Client: The target is a DUF6922 domain-containing protein: MFFADYETHKKEQISQSILWEYDTKAPDWDWNIMSKIVVARVLEYGRPEDYYAMFQLYGGFERVKNIVVQIPHLSPKELNWSCLLFDLKKEDFLCCKRTLSRKLHLNC

The starting nanobody, numbered sequentially along its chain, is: QVQLVESGGGMVQPGGSLRLSCAASGFTFSKYQMSWVRRAPGKGPEWVSTIDEDGSETDYADSVKGRFTISRDNAKNTLYLQMNSLKPEDTALYYCAKLGGGGGSGGAYWGQGTQVTVSS

Structure prediction before any mutation:
Amino acid sequence: MFFADYETHKKEQISQSILWEYDTKAPDWDWNIMSKIVVARVLEYGRPEDYYAMFQLYGGFERVKNIVVQIPHLSPKELNWSCLLFDLKKEDFLCCKRTLSRKLHLNC
Amino acid sequence: QVQLVESGGGMVQPGGSLRLSCAASGFTFSKYQMSWVRRAPGKGPEWVSTIDEDGSETDYADSVKGRFTISRDNAKNTLYLQMNSLKPEDTALYYCAKLGGGGGSGGAYWGQGTQVTVSS
Repeated sequence: MFFADYETHKKEQISQSILWEYDTKAPDWDWNIMSKIVVARVLEYGRPEDYYAMFQLYGGFERVKNIVVQIPHLSPKELNWSCLLFDLKKEDFLCCKRTLSRKLHLNC
Repeated sequence: QVQLVESGGGMVQPGGSLRLSCAASGFTFSKYQMSWVRRAPGKGPEWVSTIDEDGSETDYADSVKGRFTISRDNAKNTLYLQMNSLKPEDTALYYCAKLGGGGGSGGAYWGQGTQVTVSS
């Protein structure tokens, strides 16, 4: 499983380069309030170190899984990759709830 | 018990073709969606393609659309990736992945991967 060893990777930090429009060192930045944005950016652009940092920051696989399913908009890349990484079905995601047709698409 | 064994990787020149295979065992193959994922040196994993249980629906990353074709043979428990018009950017370790199954596990099950190297 990818990143299953994240507990041994404690020094990694989320790269500023994947959060380029945000000042993550500003006093009003809150990693918990911004968690859905940060997680989506790691899923789209993250390097291995960004994944390790994400799992450490947000408290492991299950907690990050719960964040990802609540993200209101995911690209096809983010959605398909999230299903693989977290062993999820598209029906598990808020952006893909059953109000859509049976064939889930890019409406995320 | 789940086993996924990728094969068919190798070295190829730009513009060349390769066909990857993934032999599956330890589960009812036809019940699960399957994917290809790749990891290039120094980069995070990249989803490549997904195929549904009976092969009727497929999806591809934009970077491979029109060049790669995912397919499956449920009678042989085998997943395939036909890769045409290969580019140096396609150089990566390619993994076969089983989706679904409702695990409390740490994600989808993966094979050990097969290396694809595209260089002149």

Consultant: All structures and binding outcomes here are computed predictions, not measurements.

Client: What does Gly107Tyr do in the binder's CDR3? The glycine lightly brushes target Met1 and Leu84 through Asp87.

Consultant: This mutant is predicted to bind far more weakly than the starting design, which stays. It cannot be placed reliably on the target. Perhaps the ring does not fit, or the loop needs glycine's flexibility.

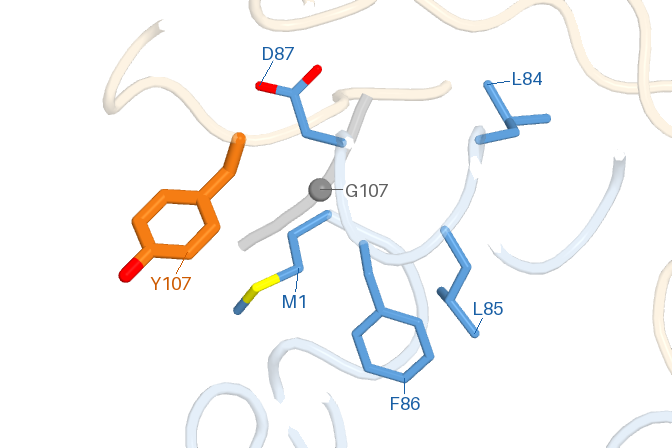
Gly107Tyr, with the old residue in gray, the new in orange, and target Met1 and Leu84 through Asp87 in blue. Here and below, any dashes link polar atoms that lie close in one sampled model; the text goes by what most predictions agree on, which may be fewer bonds.

Client: And Ser105Asp, where the CDR3 serine grazes target Glu62?

Consultant: Predicted binding is about the same, so serine stays. The aspartate finds no lasting partner, and binder Gly42 loses its backbone hydrogen bond to target Arg47.

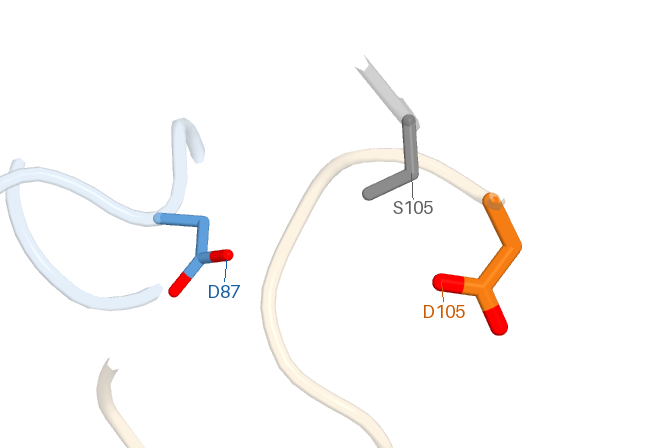
Ser105Asp, shown with target Asp87.

Client: What about Gly103Ala? That CDR3 glycine has faint contact with target Lys65 and Asp87.

Consultant: It is predicted to bind better and becomes the best design so far. The alanine makes no consistent contact, but binder Thr50 gains a hydrogen bond to target Asn80 and binder Leu99 meets target Cys83, while a few framework contacts go. A stiffer loop may shift how the binder sits.

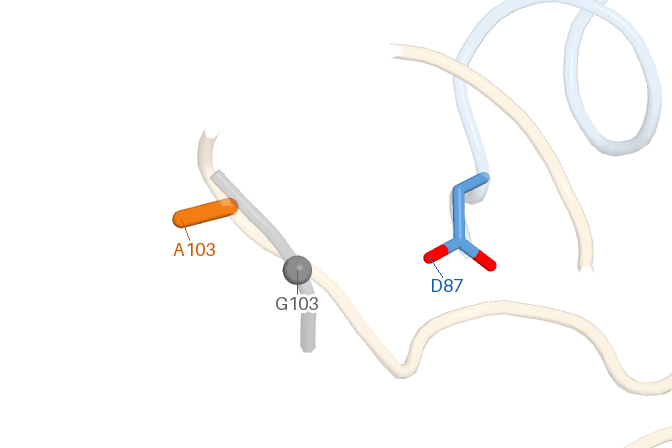
Gly103Ala, shown with target Asp87.

Client: In CDR1, Gln33 rests against target Lys90 and hydrogen-bonds to target Glu91. What happens with Gln33Glu?

Consultant: The edit is predicted to strengthen binding and is carried forward. Glutamate still lies against that lysine and now forms a salt bridge with it. Since the two side chains are nearly the same size, charge is the likely benefit.

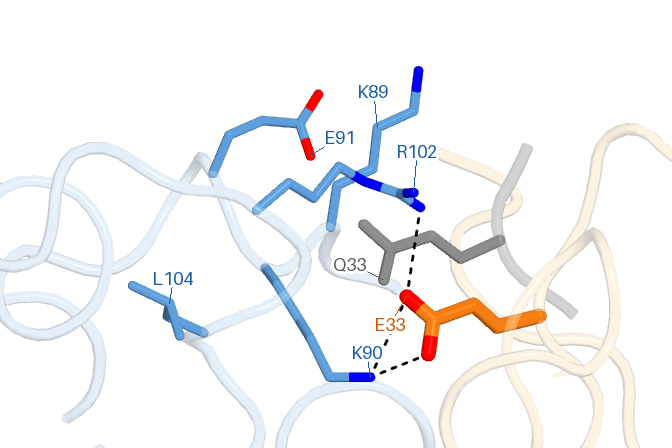
Gln33Glu, with target residues including Lys89, Lys90 and Glu91.

Client: How does Glu53Arg fare? This CDR2 glutamate has no regular partner on the target.

Consultant: It is predicted to bind far worse and is dropped. No dependable bound arrangement emerges, so contacts cannot explain it. Repulsion from positive target residues such as Arg102 is one possibility.

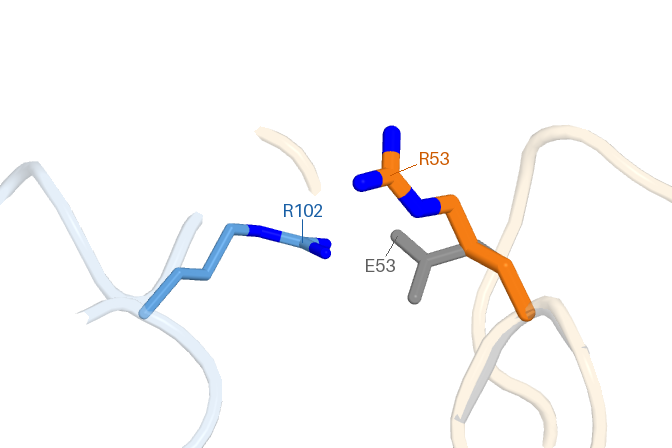
Glu53Arg laid onto the earlier design's pose, with target Arg102.

Client: And Ser35Gly, where the CDR1 serine sits against target Leu84?

Consultant: Much weaker binding is predicted, so serine stays. The mutant's placement is uncertain. Removing the side chain may leave a gap beside the leucine or loosen the binder's own strand.

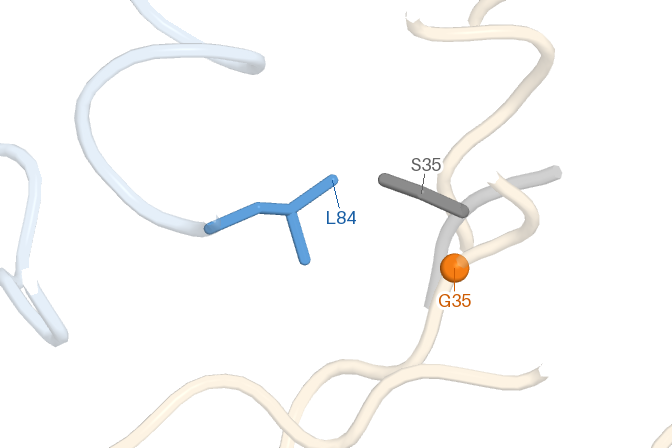
Ser35Gly, shown with target Leu84.

Client: In CDR3, the backbone of Gly102 hydrogen-bonds to target Asp87. What does Gly102Asp do?

Consultant: This mutant is predicted to bind more tightly, making it the best design so far. Yet the new aspartate only skims target Asp87, and binder Asp59 loses contact with target Pro76. The contacts do not explain the gain.

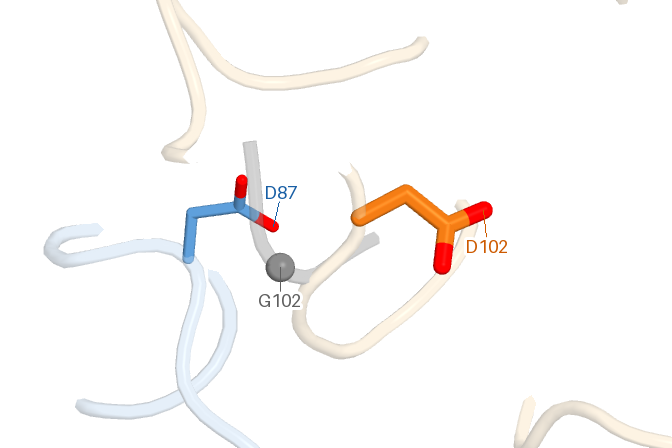
Gly102Asp, shown with target Asp87.

Client: What about Leu99Ser? The CDR3 leucine lies against target Cys83 and Leu84.

Consultant: It is predicted to bind better, and the edit is kept. Serine retains both contacts, while binder Asp59 replaces binder Thr50 as the hydrogen-bond partner of target Asn80. A smaller side chain may let this target helix settle more comfortably.

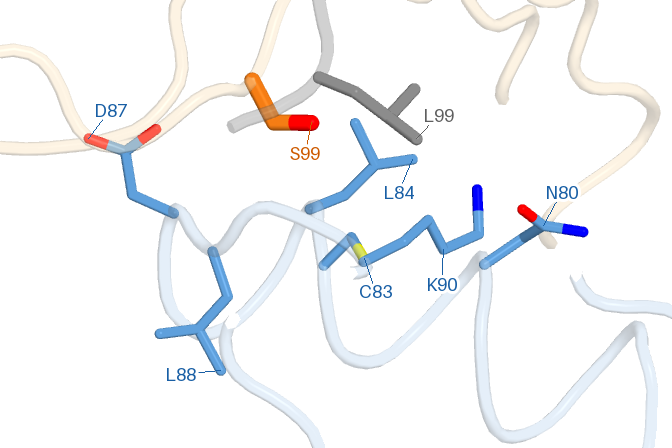
Leu99Ser, with target residues including Asn80, Cys83 and Leu84.

Client: Its neighbor Gly100 makes a backbone hydrogen bond to target Asp87. How does Gly100Ser do?

Consultant: The edit is predicted to weaken binding greatly and is discarded. Serine keeps that bond and adds another to the same aspartate, but the binder shifts toward target Leu104 and His105, and its Glu33 loses the salt bridge to target Lys90. That loss probably outweighs the new bonds.

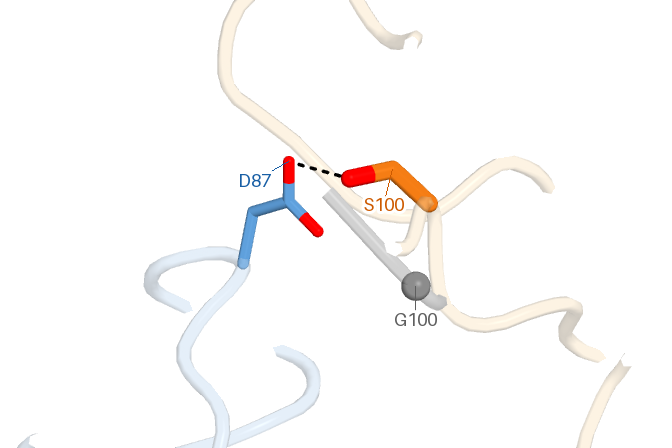
Gly100Ser, with the old binder laid onto the new pose and target Asp87 drawn.

Client: What if Glu33Trp replaces the binder glutamate that pairs with target Lys90?

Consultant: That mutant is predicted to bind far worse, so glutamate stays. Tryptophan hardly reaches the lysine, and binder Thr50 and Asp59 lose their contacts with target Asn80. A large neutral ring apparently cannot stand in for the charge pair.

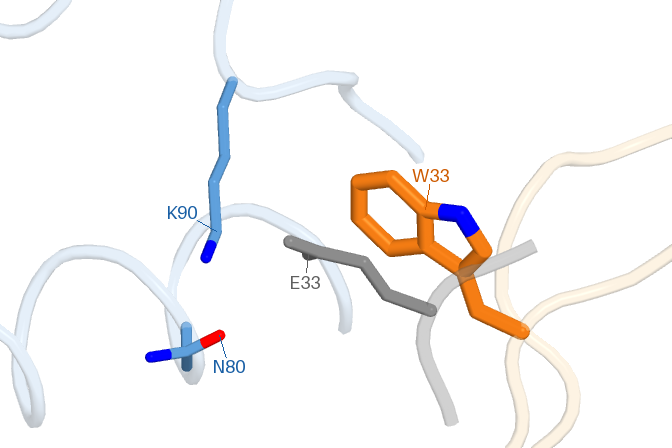
Glu33Trp, shown with target Asn80 and Lys90.

Client: And Ser105Thr? In the best design so far, this CDR3 serine just brushes target Asp87.

Consultant: Predicted binding hardly changes, and the edit is left out. Threonine has no persistent contact, which, like the aspartate earlier, suggests a peripheral position.

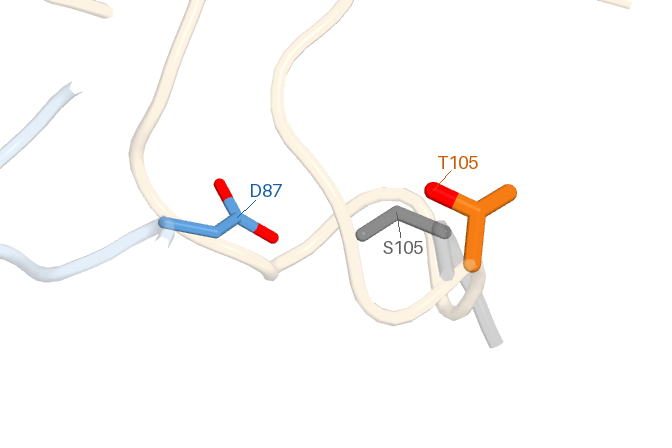
Ser105Thr, shown with target Asp87.

Client: What does Met34Leu do, at a CDR1 position that does not engage the target?

Consultant: It is predicted to bind about as well, so methionine remains. Leucine also stays clear of the target, and probably fills a similar hydrophobic role inside the binder.

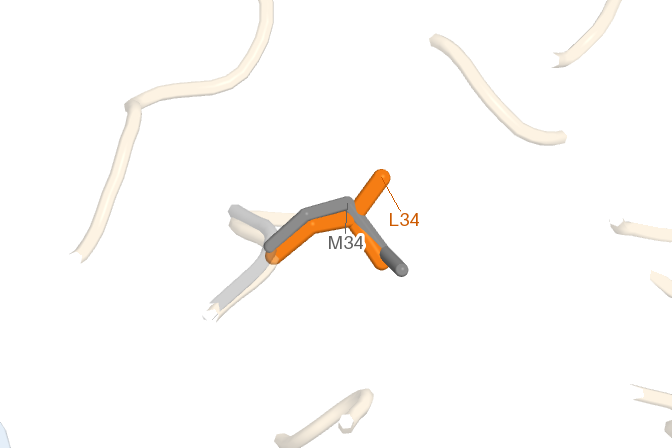
Met34Leu, with no target residue near enough to draw.

Client: Ala108 in CDR3 rests on target Leu84. What about Ala108Arg?

Consultant: Binding is predicted to stay roughly level, and alanine is retained. Arginine touches target Met1, Leu84 and Asp87 and hydrogen-bonds to the backbone of target Leu84 and Leu85. Its own backbone bonds to target Asp87, while binder Gly100 loses its bond there. That loss and the cost of ordering a long side chain may cancel the gains.

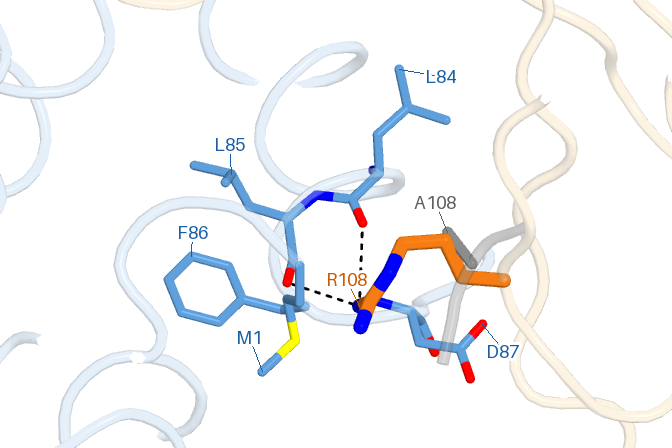
Ala108Arg, shown with target Met1 and Leu84 through Asp87.

Client: How about Glu57Arg, where the CDR2 glutamate grazes target Leu104?

Consultant: The prediction is for similar binding, so the edit is not adopted. Arginine hydrogen-bonds to target His105 and leans on target Leu106, contacts that may be too exposed to add much.

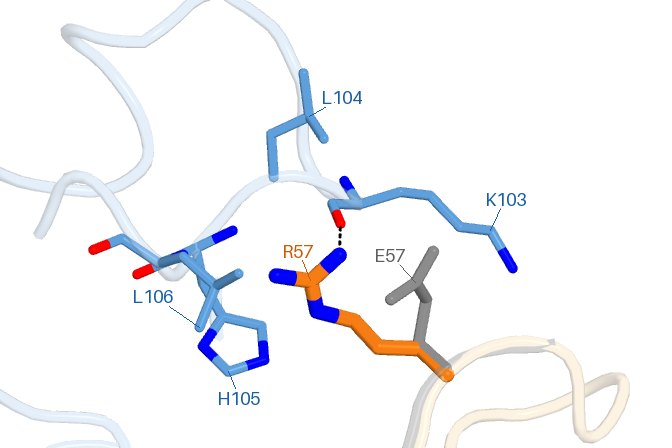
Glu57Arg, shown with target Lys103 through Leu106.

Client: And Glu57Val, replacing that same glutamate beside target Leu104?

Consultant: Predicted binding is again essentially unchanged, and glutamate stays. Valine meets target Lys103 and His105, and binder Asp52 gains a salt bridge to that lysine. With negative, positive and hydrophobic side chains faring alike, this position seems permissive.

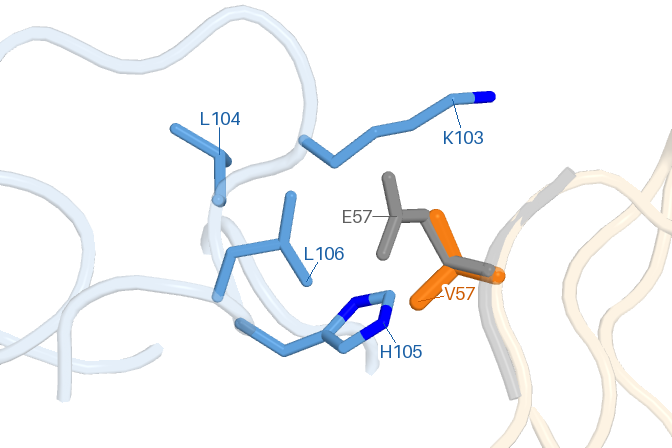
Glu57Val, shown with target Lys103 through Leu106.

Client: What does Glu33Val do, at the binder's salt bridge to target Lys90?

Consultant: It is predicted to bind much more weakly and is set aside. Valine makes no sustained contact, binder Thr50 and Asp59 let go of target Asn80, and binder Ser99 leaves target Leu84. Alongside glutamine and tryptophan, this suggests that the negative charge helps hold the surrounding interface in place.

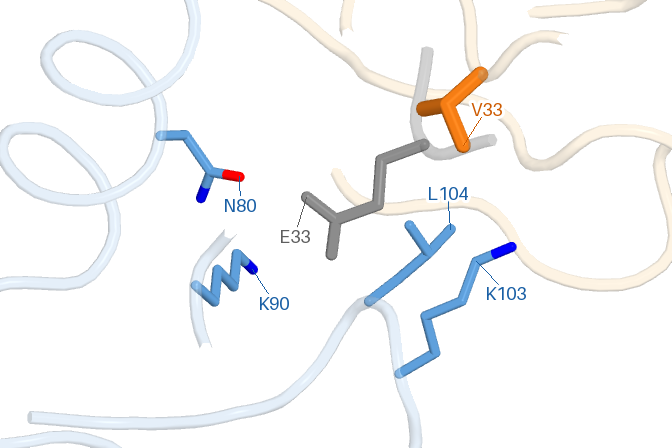
Glu33Val, with target residues including Asn80 and Lys90.

Client: Which design is best overall?

Consultant: The one carrying Gln33Glu+Leu99Ser+Gly102Asp+Gly103Ala. It is predicted to bind far better than the starting nanobody, and its interface is modelled with confidence.

Its sequence is: QVQLVESGGGMVQPGGSLRLSCAASGFTFSKYEMSWVRRAPGKGPEWVSTIDEDGSETDYADSVKGRFTISRDNAKNTLYLQMNSLKPEDTALYYCAKSGGDAGSGGAYWGQGTQVTVSS

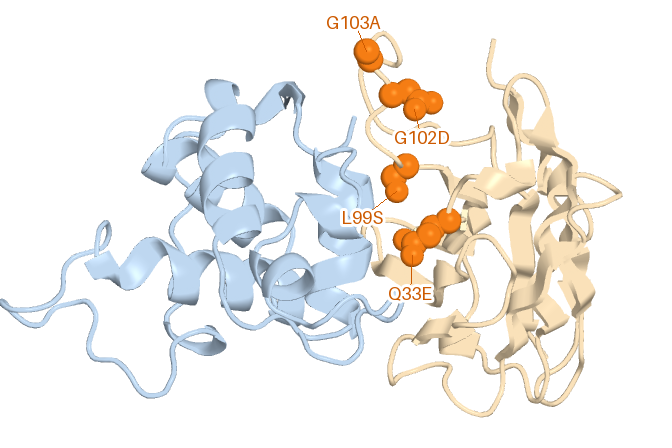
The whole final complex, with the target pale blue, the binder pale orange and the side chains that differ from the start as orange spheres.

Client: So what does this target want from a binder?

Consultant: The predictions favor covering the target's hydrophobic Phe2, Phe3, Trp81 and Leu84. Binder framework residues Val37, Arg39, Pro45, Trp47 and Trp110 supply much of that cover, though no mutant tests them. Small binder side chains, Ser35, Ser99 and Ala108, surround target Leu84.

Among polar contacts, the clearest preference is for glutamate at binder position 33, paired with target Lys90. Binder Thr50 and Asp59 meet target Asn80, and the backbones of binder Gly100 and Gly101 hydrogen-bond to target Asp87. Binder Asp102 and Ala103 are favored too, possibly through loop shape.

The predictions argue against making binder position 33 neutral, trimming Ser35 to glycine, or placing arginine at 53, serine at 100 or tyrosine at 107. The edits at binder positions 34, 57, 105 and 108 change little, even when they add contacts. What appears to count is keeping the salt bridge and the fit around target Leu84 intact together.